A minibinder for a Pasteurellaceae glutaredoxin, mutant by mutant

The surface we are looking at belongs to a glutaredoxin from the Pasteurellaceae. It centers on a cysteine-bearing loop and the helix that follows, where two leucines and a tyrosine lie exposed, with charged residues around the rim. A 90-residue minibinder covers it with its second and third helices and the loop between them.

Here is the target: MLVEIYGCLSCLYCVRAKQLAEKMAIELADFEFKFIDMIAEGISKQDLAVRVGKAVDTVPQIFLDDQAVGGCTEFQQLVKQKFDIEL

And here is the starting binder: SSMSEELQELIDELEETLEEEDPDTYKEVQKIFENFHNKVFKVLDNHPEEVKKEPEEDDMKKFFSKDMLEFMERLERRAIERAREKEAQQ

Structure prediction before any mutation:
């Protein structure tokens, strides 16, 4: 299972999502995550919109096994529901 | 005062980290930003009425002007570019 978090370090909820993924990596077997720093990689919200298939107005944008989950709130809800993991 | 002291601490910690000869500089930059945001979360968690149904990025606007938020983005870019330059010179 792979989680990809697109965001930046200056973004409050990007950091929160990364922290949740770090906790998941500690508690789950066969789990990996990547934090893609959009500033470091030169990725814009417009670039990300191509993958999402619609306009991207906010960060983070989170994918679970290549499927768009949404932002930090949606990610927290999904993880609590599926794994009973929360910060 | 406001979160301006925390922003100044972020600036100071980043400058100190970027001056050091440390192969894990990018990891330290991540930690410094993370500690900064933990302080913001602590304030938000203590004042739940201020955490409304807004876009997640908008909670920062409760503490920082648009100009300060743009400055933080430029600060991140500078810190990351510098850290990667130092690591590439290893």
């Amino acid at each position: 299972m792979l989680v990809e978090i697109y965001g930046c370090l200056s973004c409050l909820y990007c950091v929160r999502a990364k922290q949740l993924a770090e906790k998941m990596a500690i508690e789950l077997a066969d789990f990996e995550f990547k934090f893609i720093d959009m500033i470091a990689e030169g990725i814009s919200k417009q670039d990300l919109a191509v993958r999402v298939g619609k306009a991207v107005d906010t960060v983070p944008q989170i994918f679970l096994d290549d499927q768009a989950v949404g932002g930090c709130t949606e990610f927290q809800q999904l993880v609590k529901q599926k794994f009973d993991i929360e910060l | 005062s406001s979160m301006s002291e925390e922003l100044q601490e972020l600036i100071d910690e980043l400058e100190e980290t970027l001056e050091e000869e440390d192969p894990d500089t990018y990891k330290e930059v991540q930690k410094i930003f993370e500690n900064f945001h933990n302080k913001v979360f602590k304030v938000l968690d203590n004042h739940p009425e201020e955490v409304k149904k807004e876009p997640e990025e908008d909670d920062m606007k409760k503490f920082f002007s648009k100009d300060m938020l743009e400055f933080m983005e430029r600060l991140e870019r500078r810190a990351i570019e510098r850290a990667r330059e130092k690591e590439a010179q290893q």

Nothing is measured in a lab: every structure and every outcome comes from a computer prediction. We compare each mutant with the working design, meaning the best binder so far.

We begin on the binder's second helix, with phenylalanine 33 to glutamate and glutamate 34 to leucine. Phe33 rests on the target's Leu9 and Ser10, and Glu34 on its Val15. Placed in the working design, the pair shifts predicted binding very unfavorably. No reliable pose emerges, though a charge against a leucine is a plausible cost.

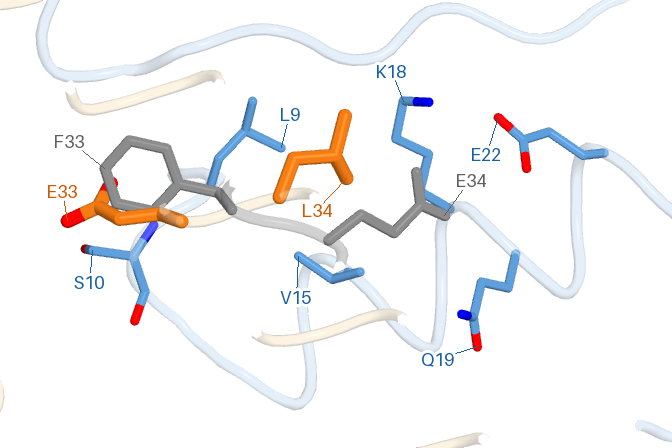
Phenylalanine 33 to glutamate and glutamate 34 to leucine near target Leu9, Ser10 and Val15, with old side chains gray, new ones orange and target residues blue. In every panel, a dashed line is a polar contact in that particular model; a bond that most other predictions lack is treated as absent in the text.

Next come phenylalanine 33 to threonine and glutamate 76 to serine. From the third helix, Glu76 hydrogen-bonds to the backbone of target Leu9 and Ser10 and to the serine's hydroxyl. This complex is likely looser than the working design's. Its geometry is uncertain, but both shorter side chains may fall short of the target loop.

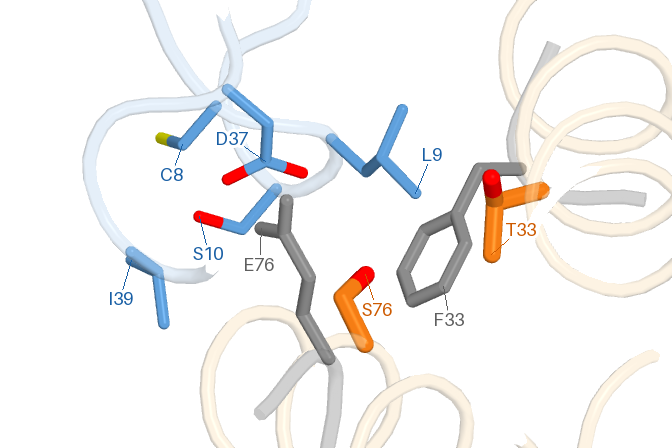
Phenylalanine 33 to threonine and glutamate 76 to serine, with target Cys8, Leu9 and Ser10.

On the third helix we try glutamate 73 to valine and arginine 77 to leucine. Glu73 grazes target Ser10 and Ile39, while Arg77 leans on Ile39. The mutant is predicted to underperform badly. It cannot be placed with confidence, so we can only infer that a nearby isoleucine is not enough to make hydrophobic replacements pay.

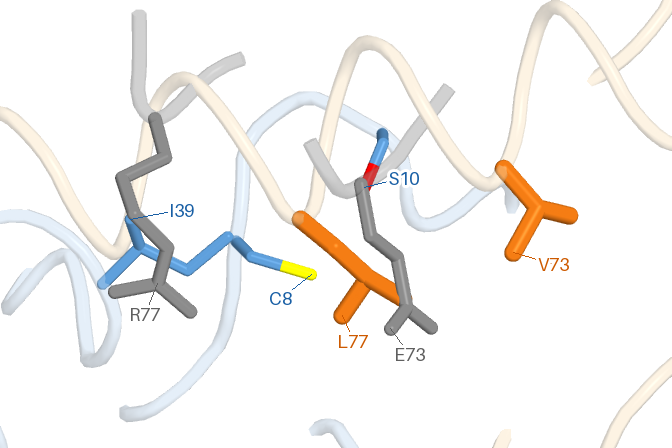
Glutamate 73 to valine and arginine 77 to leucine, overlaid on the earlier pose beside target Ser10 and Ile39.

Now take glutamate 56 to phenylalanine and isoleucine 80 to asparagine. Glu56, in the binder's loop, touches target Tyr13 and Cys72 and hydrogen-bonds to Thr73; Ile80, on the third helix, covers target Ala40. The expected effect on affinity is strongly detrimental. We have no trustworthy pose, but phenylalanine cannot make those hydrogen bonds, and asparagine probably suits alanine poorly.

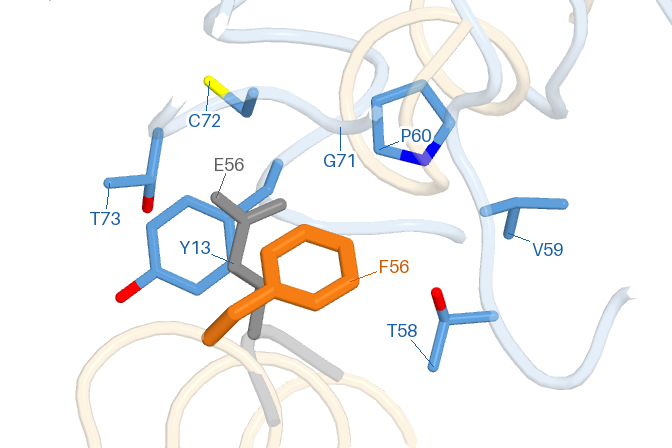
Glutamate 56 to phenylalanine, overlaid on the earlier pose near target Tyr13, Cys72 and Thr73.

Phenylalanine 33 to isoleucine and glutamate 73 to tyrosine alter two neighbors of target Ser10. Together they make the design bind worse in the prediction. The arrangement is unresolved, and the result only hints that being hydrophobic is insufficient at position 33.

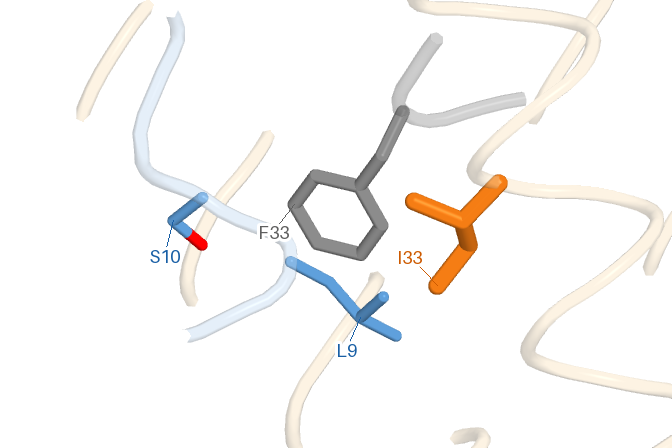
Phenylalanine 33 to isoleucine, with target Leu9 and Ser10.

We turn to glutamine 30 to glutamate and glutamate 57 to proline. Gln30, on the second helix, lies against target Leu9, and Glu57, in the loop, brushes target Tyr13, Thr58 and Val59. The pair shifts modelled binding favorably, and we carry both forward. Glu30 keeps the leucine contact and adds a salt bridge to target Lys18, while Pro57 just reaches target Thr73. Some contacts disappear, including binder Asp59's hydrogen bond to target Tyr13. The charge pair, a stiffer loop, or both may outweigh those losses.

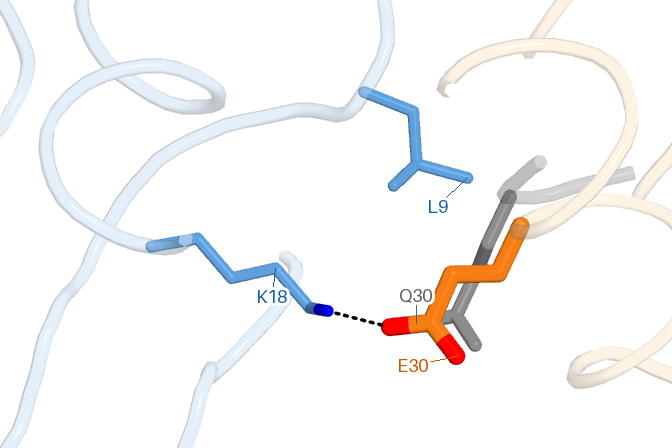
Glutamine 30 to glutamate, with target Leu9 and Lys18.

Then we have glutamate 34 to lysine and glutamate 73 to phenylalanine. Glu34 now pairs with target Lys18, close to the like-charged Glu22, and Glu73 rests on target Ile39. The resulting complex is likely looser. Lys34 finds no lasting partner, Phe73 only skims the target, and binder Asn38 loses its hydrogen bond to target Gln19. Repulsion from Lys18 may contribute.

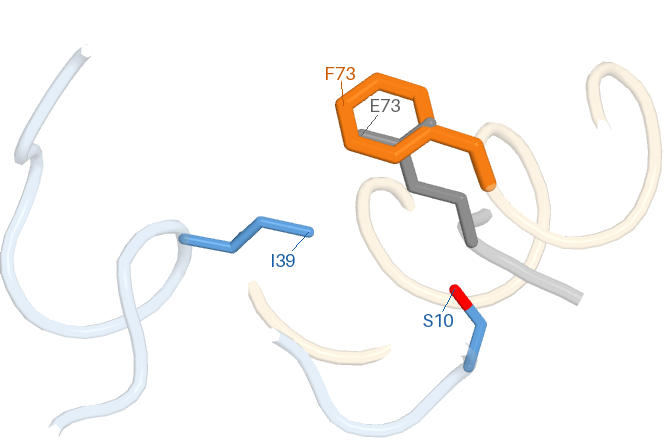
Glutamate 73 to phenylalanine, with target Ser10 and Ile39.

Consider aspartate 58 to glutamate with glutamate 76 to arginine. Asp58, in the loop, lightly touches target Tyr13 and the stretch from Thr58 to Pro60, while Glu76 holds the backbone of target Leu9 and Ser10. In the prediction this mutant falls far behind the working design. No dependable pose results, but arginine, a hydrogen-bond donor, presumably cannot stand in for an acceptor.

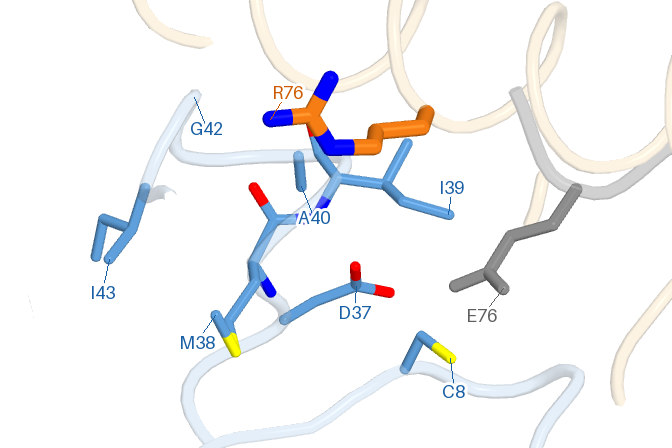
Glutamate 76 to arginine, overlaid on the earlier pose near target Cys8, Asp37 and Ile39.

Another mutant combines tyrosine 26 to glycine with aspartate 58 to leucine. Unlike the lightly engaged Asp58, Tyr26 on the second helix lies against target Leu9 and hydrogen-bonds to target Asp37. The computed effect on affinity is severely detrimental. Neither new residue keeps a steady contact. Glycine removes the ring entirely and may also destabilize the helix.

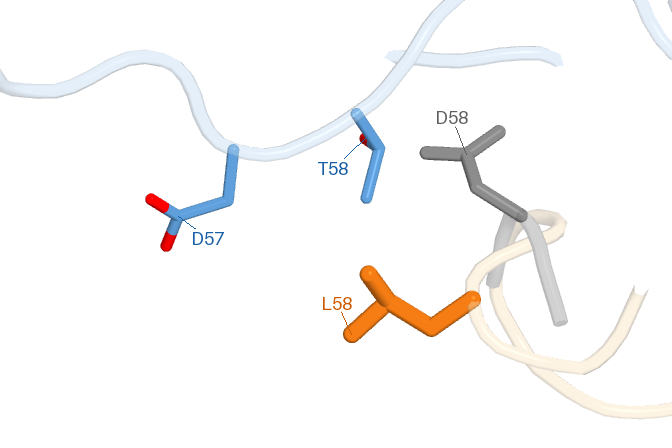
Aspartate 58 to leucine near target Asp57 and Thr58, with the old binder overlaid on the new pose.

Next are phenylalanine 33 to asparagine and arginine 84 to tyrosine. Phe33 covers target Leu9 and Ser10; Arg84, late in the third helix, touches target Ala40 and hydrogen-bonds to its backbone. We expect this mutant to bind much worse. Asn33 reaches only Leu9, and Tyr84 touches Ala40 without the hydrogen bond. Either loss could matter.

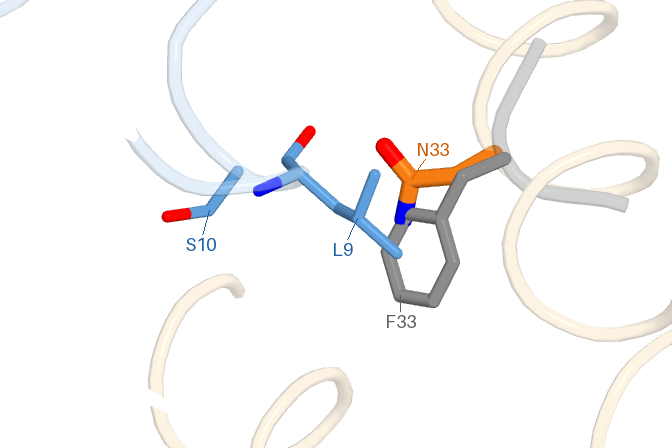
Phenylalanine 33 to asparagine, with target Leu9 and Ser10.

Now we pair methionine 60 to leucine with arginine 84 to lysine. Met60 reaches from the loop to target Cys11, Leu12 and Tyr13, and Arg84 holds target Ala40. These replacements leave predicted binding about where it was, and neither is kept. Leu60 gives up Cys11, but binder Pro55 and Pro57 gain contacts with Tyr13, and Lys84 preserves the backbone hydrogen bond. Similar chemistry seems to do a similar job.

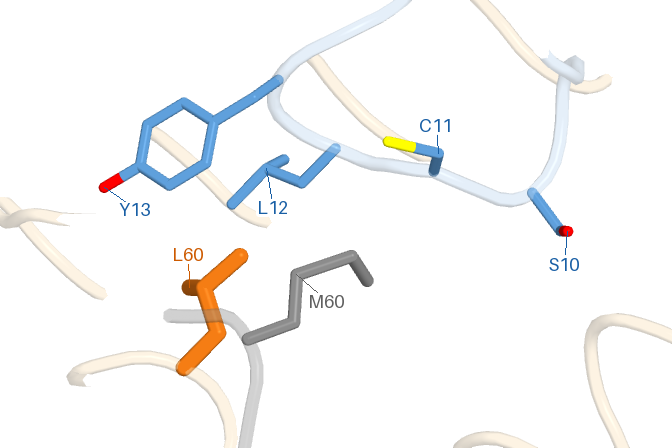
Methionine 60 to leucine, with target Cys11, Leu12 and Tyr13.

Glutamate 73 to aspartate and arginine 77 to valine change two residues that lean on target Ile39. This complex is likely far looser. Yet Asp73 gains a hydrogen bond to target Ser10 and Val77 still meets Ile39, so the contacts do not explain it. One possibility is that both new residues suit a helix less well.

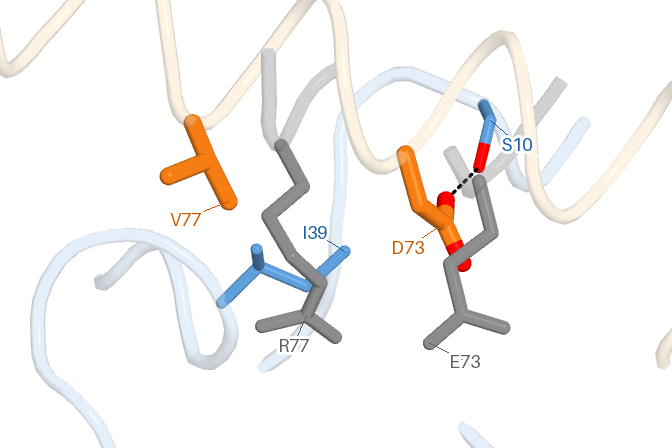
Glutamate 73 to aspartate and arginine 77 to valine, with target Ser10 and Ile39.

On the second helix we assess tyrosine 26 to phenylalanine and leucine 44 to isoleucine. Tyr26 contacts target Leu9 and Asp37, and Leu44 grazes target Leu12. The mutant is predicted to perform much like the working design, which stays unchanged. Phe26 keeps both contacts without the hydrogen bond to Asp37, Ile44 remains marginal, and binder Phe63 now meets Leu12. This suggests that the ring matters more than its hydroxyl.

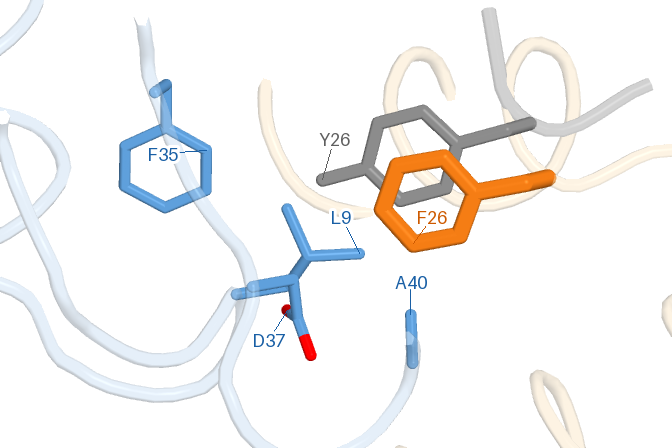
Tyrosine 26 to phenylalanine, with target Leu9 and Asp37.

Then come histidine 37 to methionine and glutamate 76 to phenylalanine. His37, on the second helix, sits against target Ser10, Leu12 and Val15 and, like Glu76, hydrogen-bonds to the backbone of target Leu9. The expected effect on affinity is very detrimental. Both new side chains still touch the target, but their predecessors' hydrogen bonds are gone. Nonpolar bulk apparently cannot satisfy this loop's polar groups.

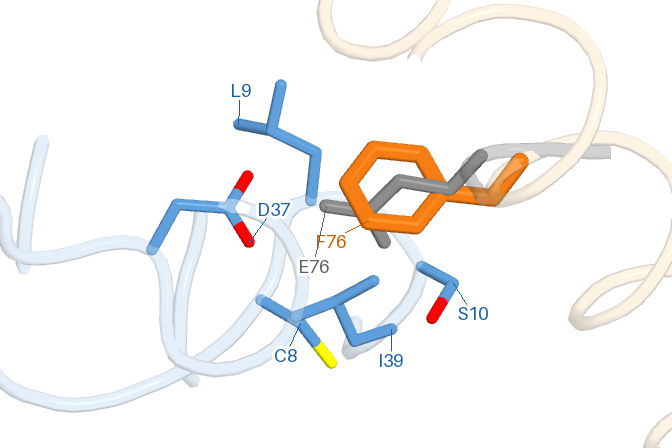
Glutamate 76 to phenylalanine, with target Leu9, Ser10 and Ile39.

We move to phenylalanine 41 to glutamate and phenylalanine 71 to arginine. Phe41, on the second helix, lies against target Leu12 and Arg16; Phe71, on the third, has no regular target partner. The pair makes the design bind better in the prediction, and both are kept. Binder Glu41 forms a salt bridge with Arg16, while Arg71 stays off the interface. Binder His37 and Phe63 also gain contacts with target Cys11 and Tyr13, respectively. Charge pairing is a likely reason, although Arg71 could act indirectly.

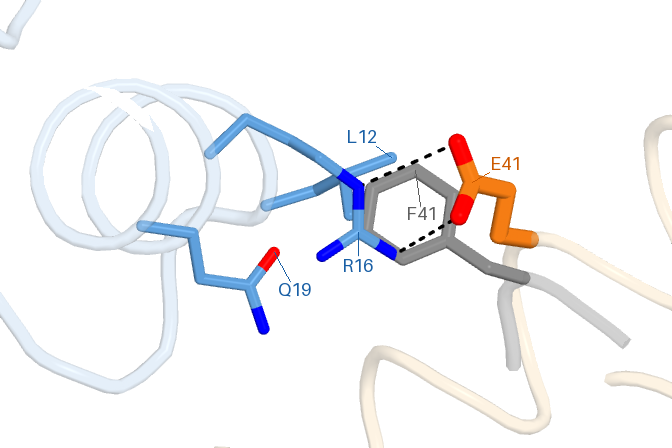
Phenylalanine 41 to glutamate, with target Leu12 and Arg16.

Now take leucine 44 to isoleucine with methionine 68 to glutamine. Leu44 brushes target Leu12, and Met68, on the third helix, makes no sustained target contact. Placed in the working design, they shift computed binding favorably, so both go forward. Their contacts are unchanged and offer no explanation. Ile44 made little difference alongside Phe26, but that different background does not let us credit Gln68 alone.

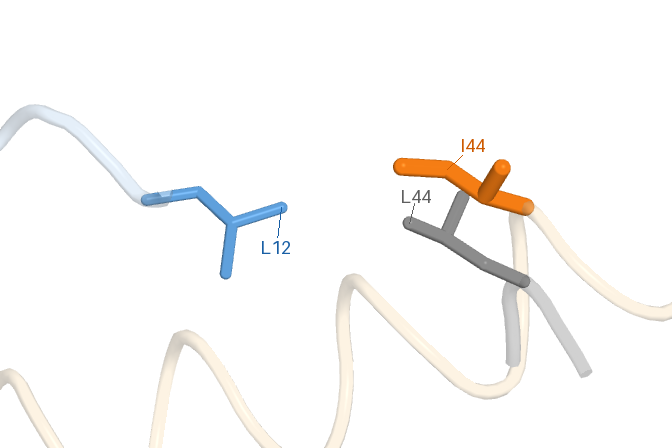
Leucine 44 to isoleucine, with target Leu12.

Next we have aspartate 59 to proline and arginine 84 to glutamine. Asp59, in the loop, touches target Thr58, and Arg84 now bridges to the target's Glu41 as well as holding Ala40. The complex is likely much looser. No convincing pose appears; glutamine lacks the charge for that bridge, and proline may distort the loop.

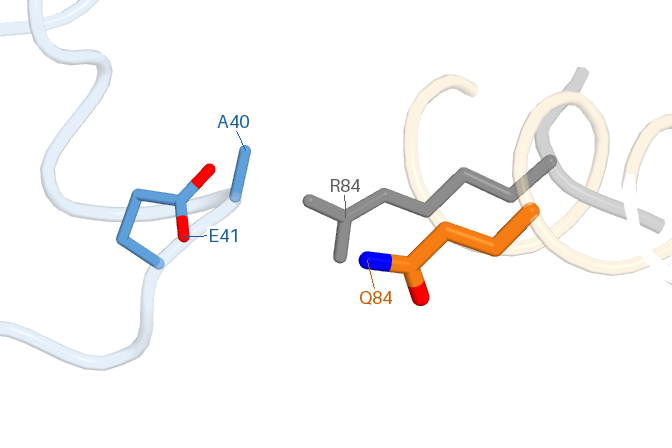
Arginine 84 to glutamine, overlaid on the earlier pose near target Ala40 and Glu41.

Consider glutamate 41 to phenylalanine with phenylalanine 63 to tyrosine. The binder's Glu41 touches target Leu12 and pairs with Arg16, and Phe63, in the loop, rests on target Tyr13. This mutant is predicted to underperform the working design. Phe41 keeps both neighbors but loses the salt bridge, and binder Arg84 no longer packs against target Ala40. New hydrogen bonds, including one from Tyr63 to Tyr13, seem not to compensate, which fits a preference for an acid at binder position 41.

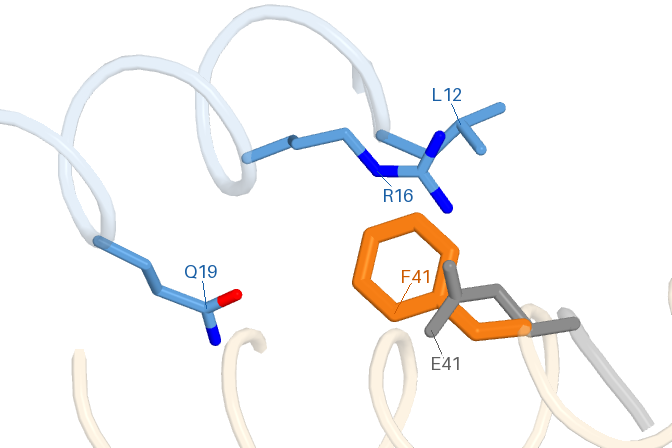
Glutamate 41 to phenylalanine, with target Leu12, Arg16 and Gln19.

Histidine 47 to tyrosine and methionine 60 to glutamate both fall in the binder's loop. His47 has no steady target partner, while Met60 sits against target Cys11, Leu12 and Tyr13. The predicted effect on affinity is strongly detrimental. Without a reliable pose we can only infer that this largely nonpolar patch, which tolerates leucine, disfavors a charge.

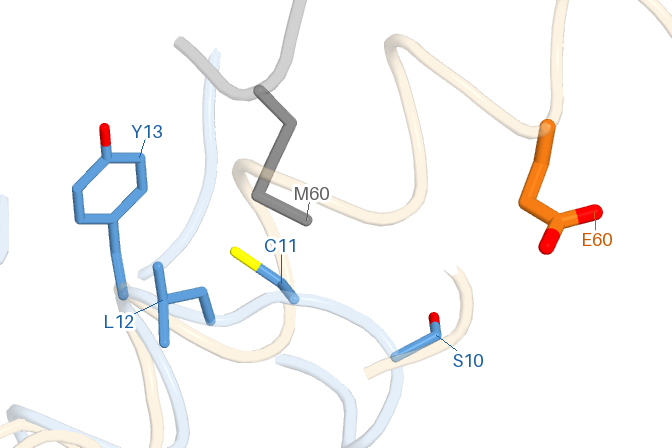
Methionine 60 to glutamate, overlaid on the earlier pose near target Cys11, Leu12 and Tyr13.

The best design overall therefore carries glutamine 30 to glutamate, phenylalanine 41 to glutamate, leucine 44 to isoleucine, glutamate 57 to proline, methionine 68 to glutamine and phenylalanine 71 to arginine. Its interface is modelled with confidence, and its predicted binding is far better than that of the start.

Here is its sequence: SSMSEELQELIDELEETLEEEDPDTYKEVEKIFENFHNKVEKVIDNHPEEVKKEPEPDDMKKFFSKDQLERMERLERRAIERAREKEAQQ

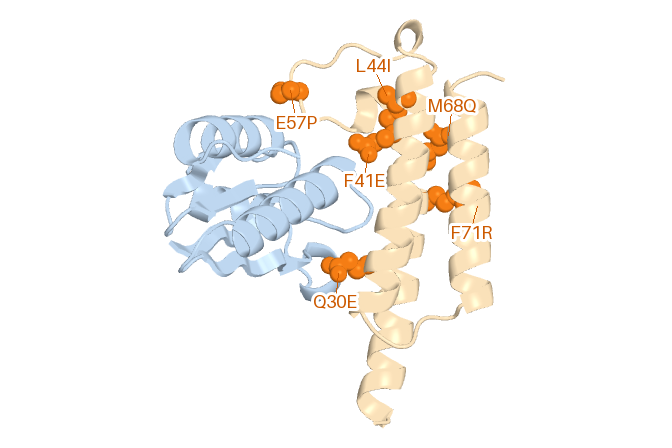
The whole final complex, with the target pale blue, the binder pale orange and side chains that differ from the start as orange spheres.

So what does this target want? Because replacements come in pairs, our reading of any single position is an inference. Around target Leu9 and Ser10, the predictions favor aromatic rings at binder positions 26 and 33, with His37 and Glu76 supplying hydrogen bonds to the target's backbone. Against target Leu12 and Tyr13, they favor methionine or leucine at position 60. Over target Ile39 and Ala40, they favor keeping the binder's Glu73, Arg77 and Ile80.

At the rim, the predictions favor complementary charges: binder glutamates at 30 and 34 facing target Lys18, another at 41 facing target Arg16, and arginine or lysine at 84 by target Ala40 and Glu41. They disfavor mutants that strip away the rings at 26 or 33, trade the backbone hydrogen bonds for bulk, put a charge at 60, or set a lysine opposite the target's Lys18.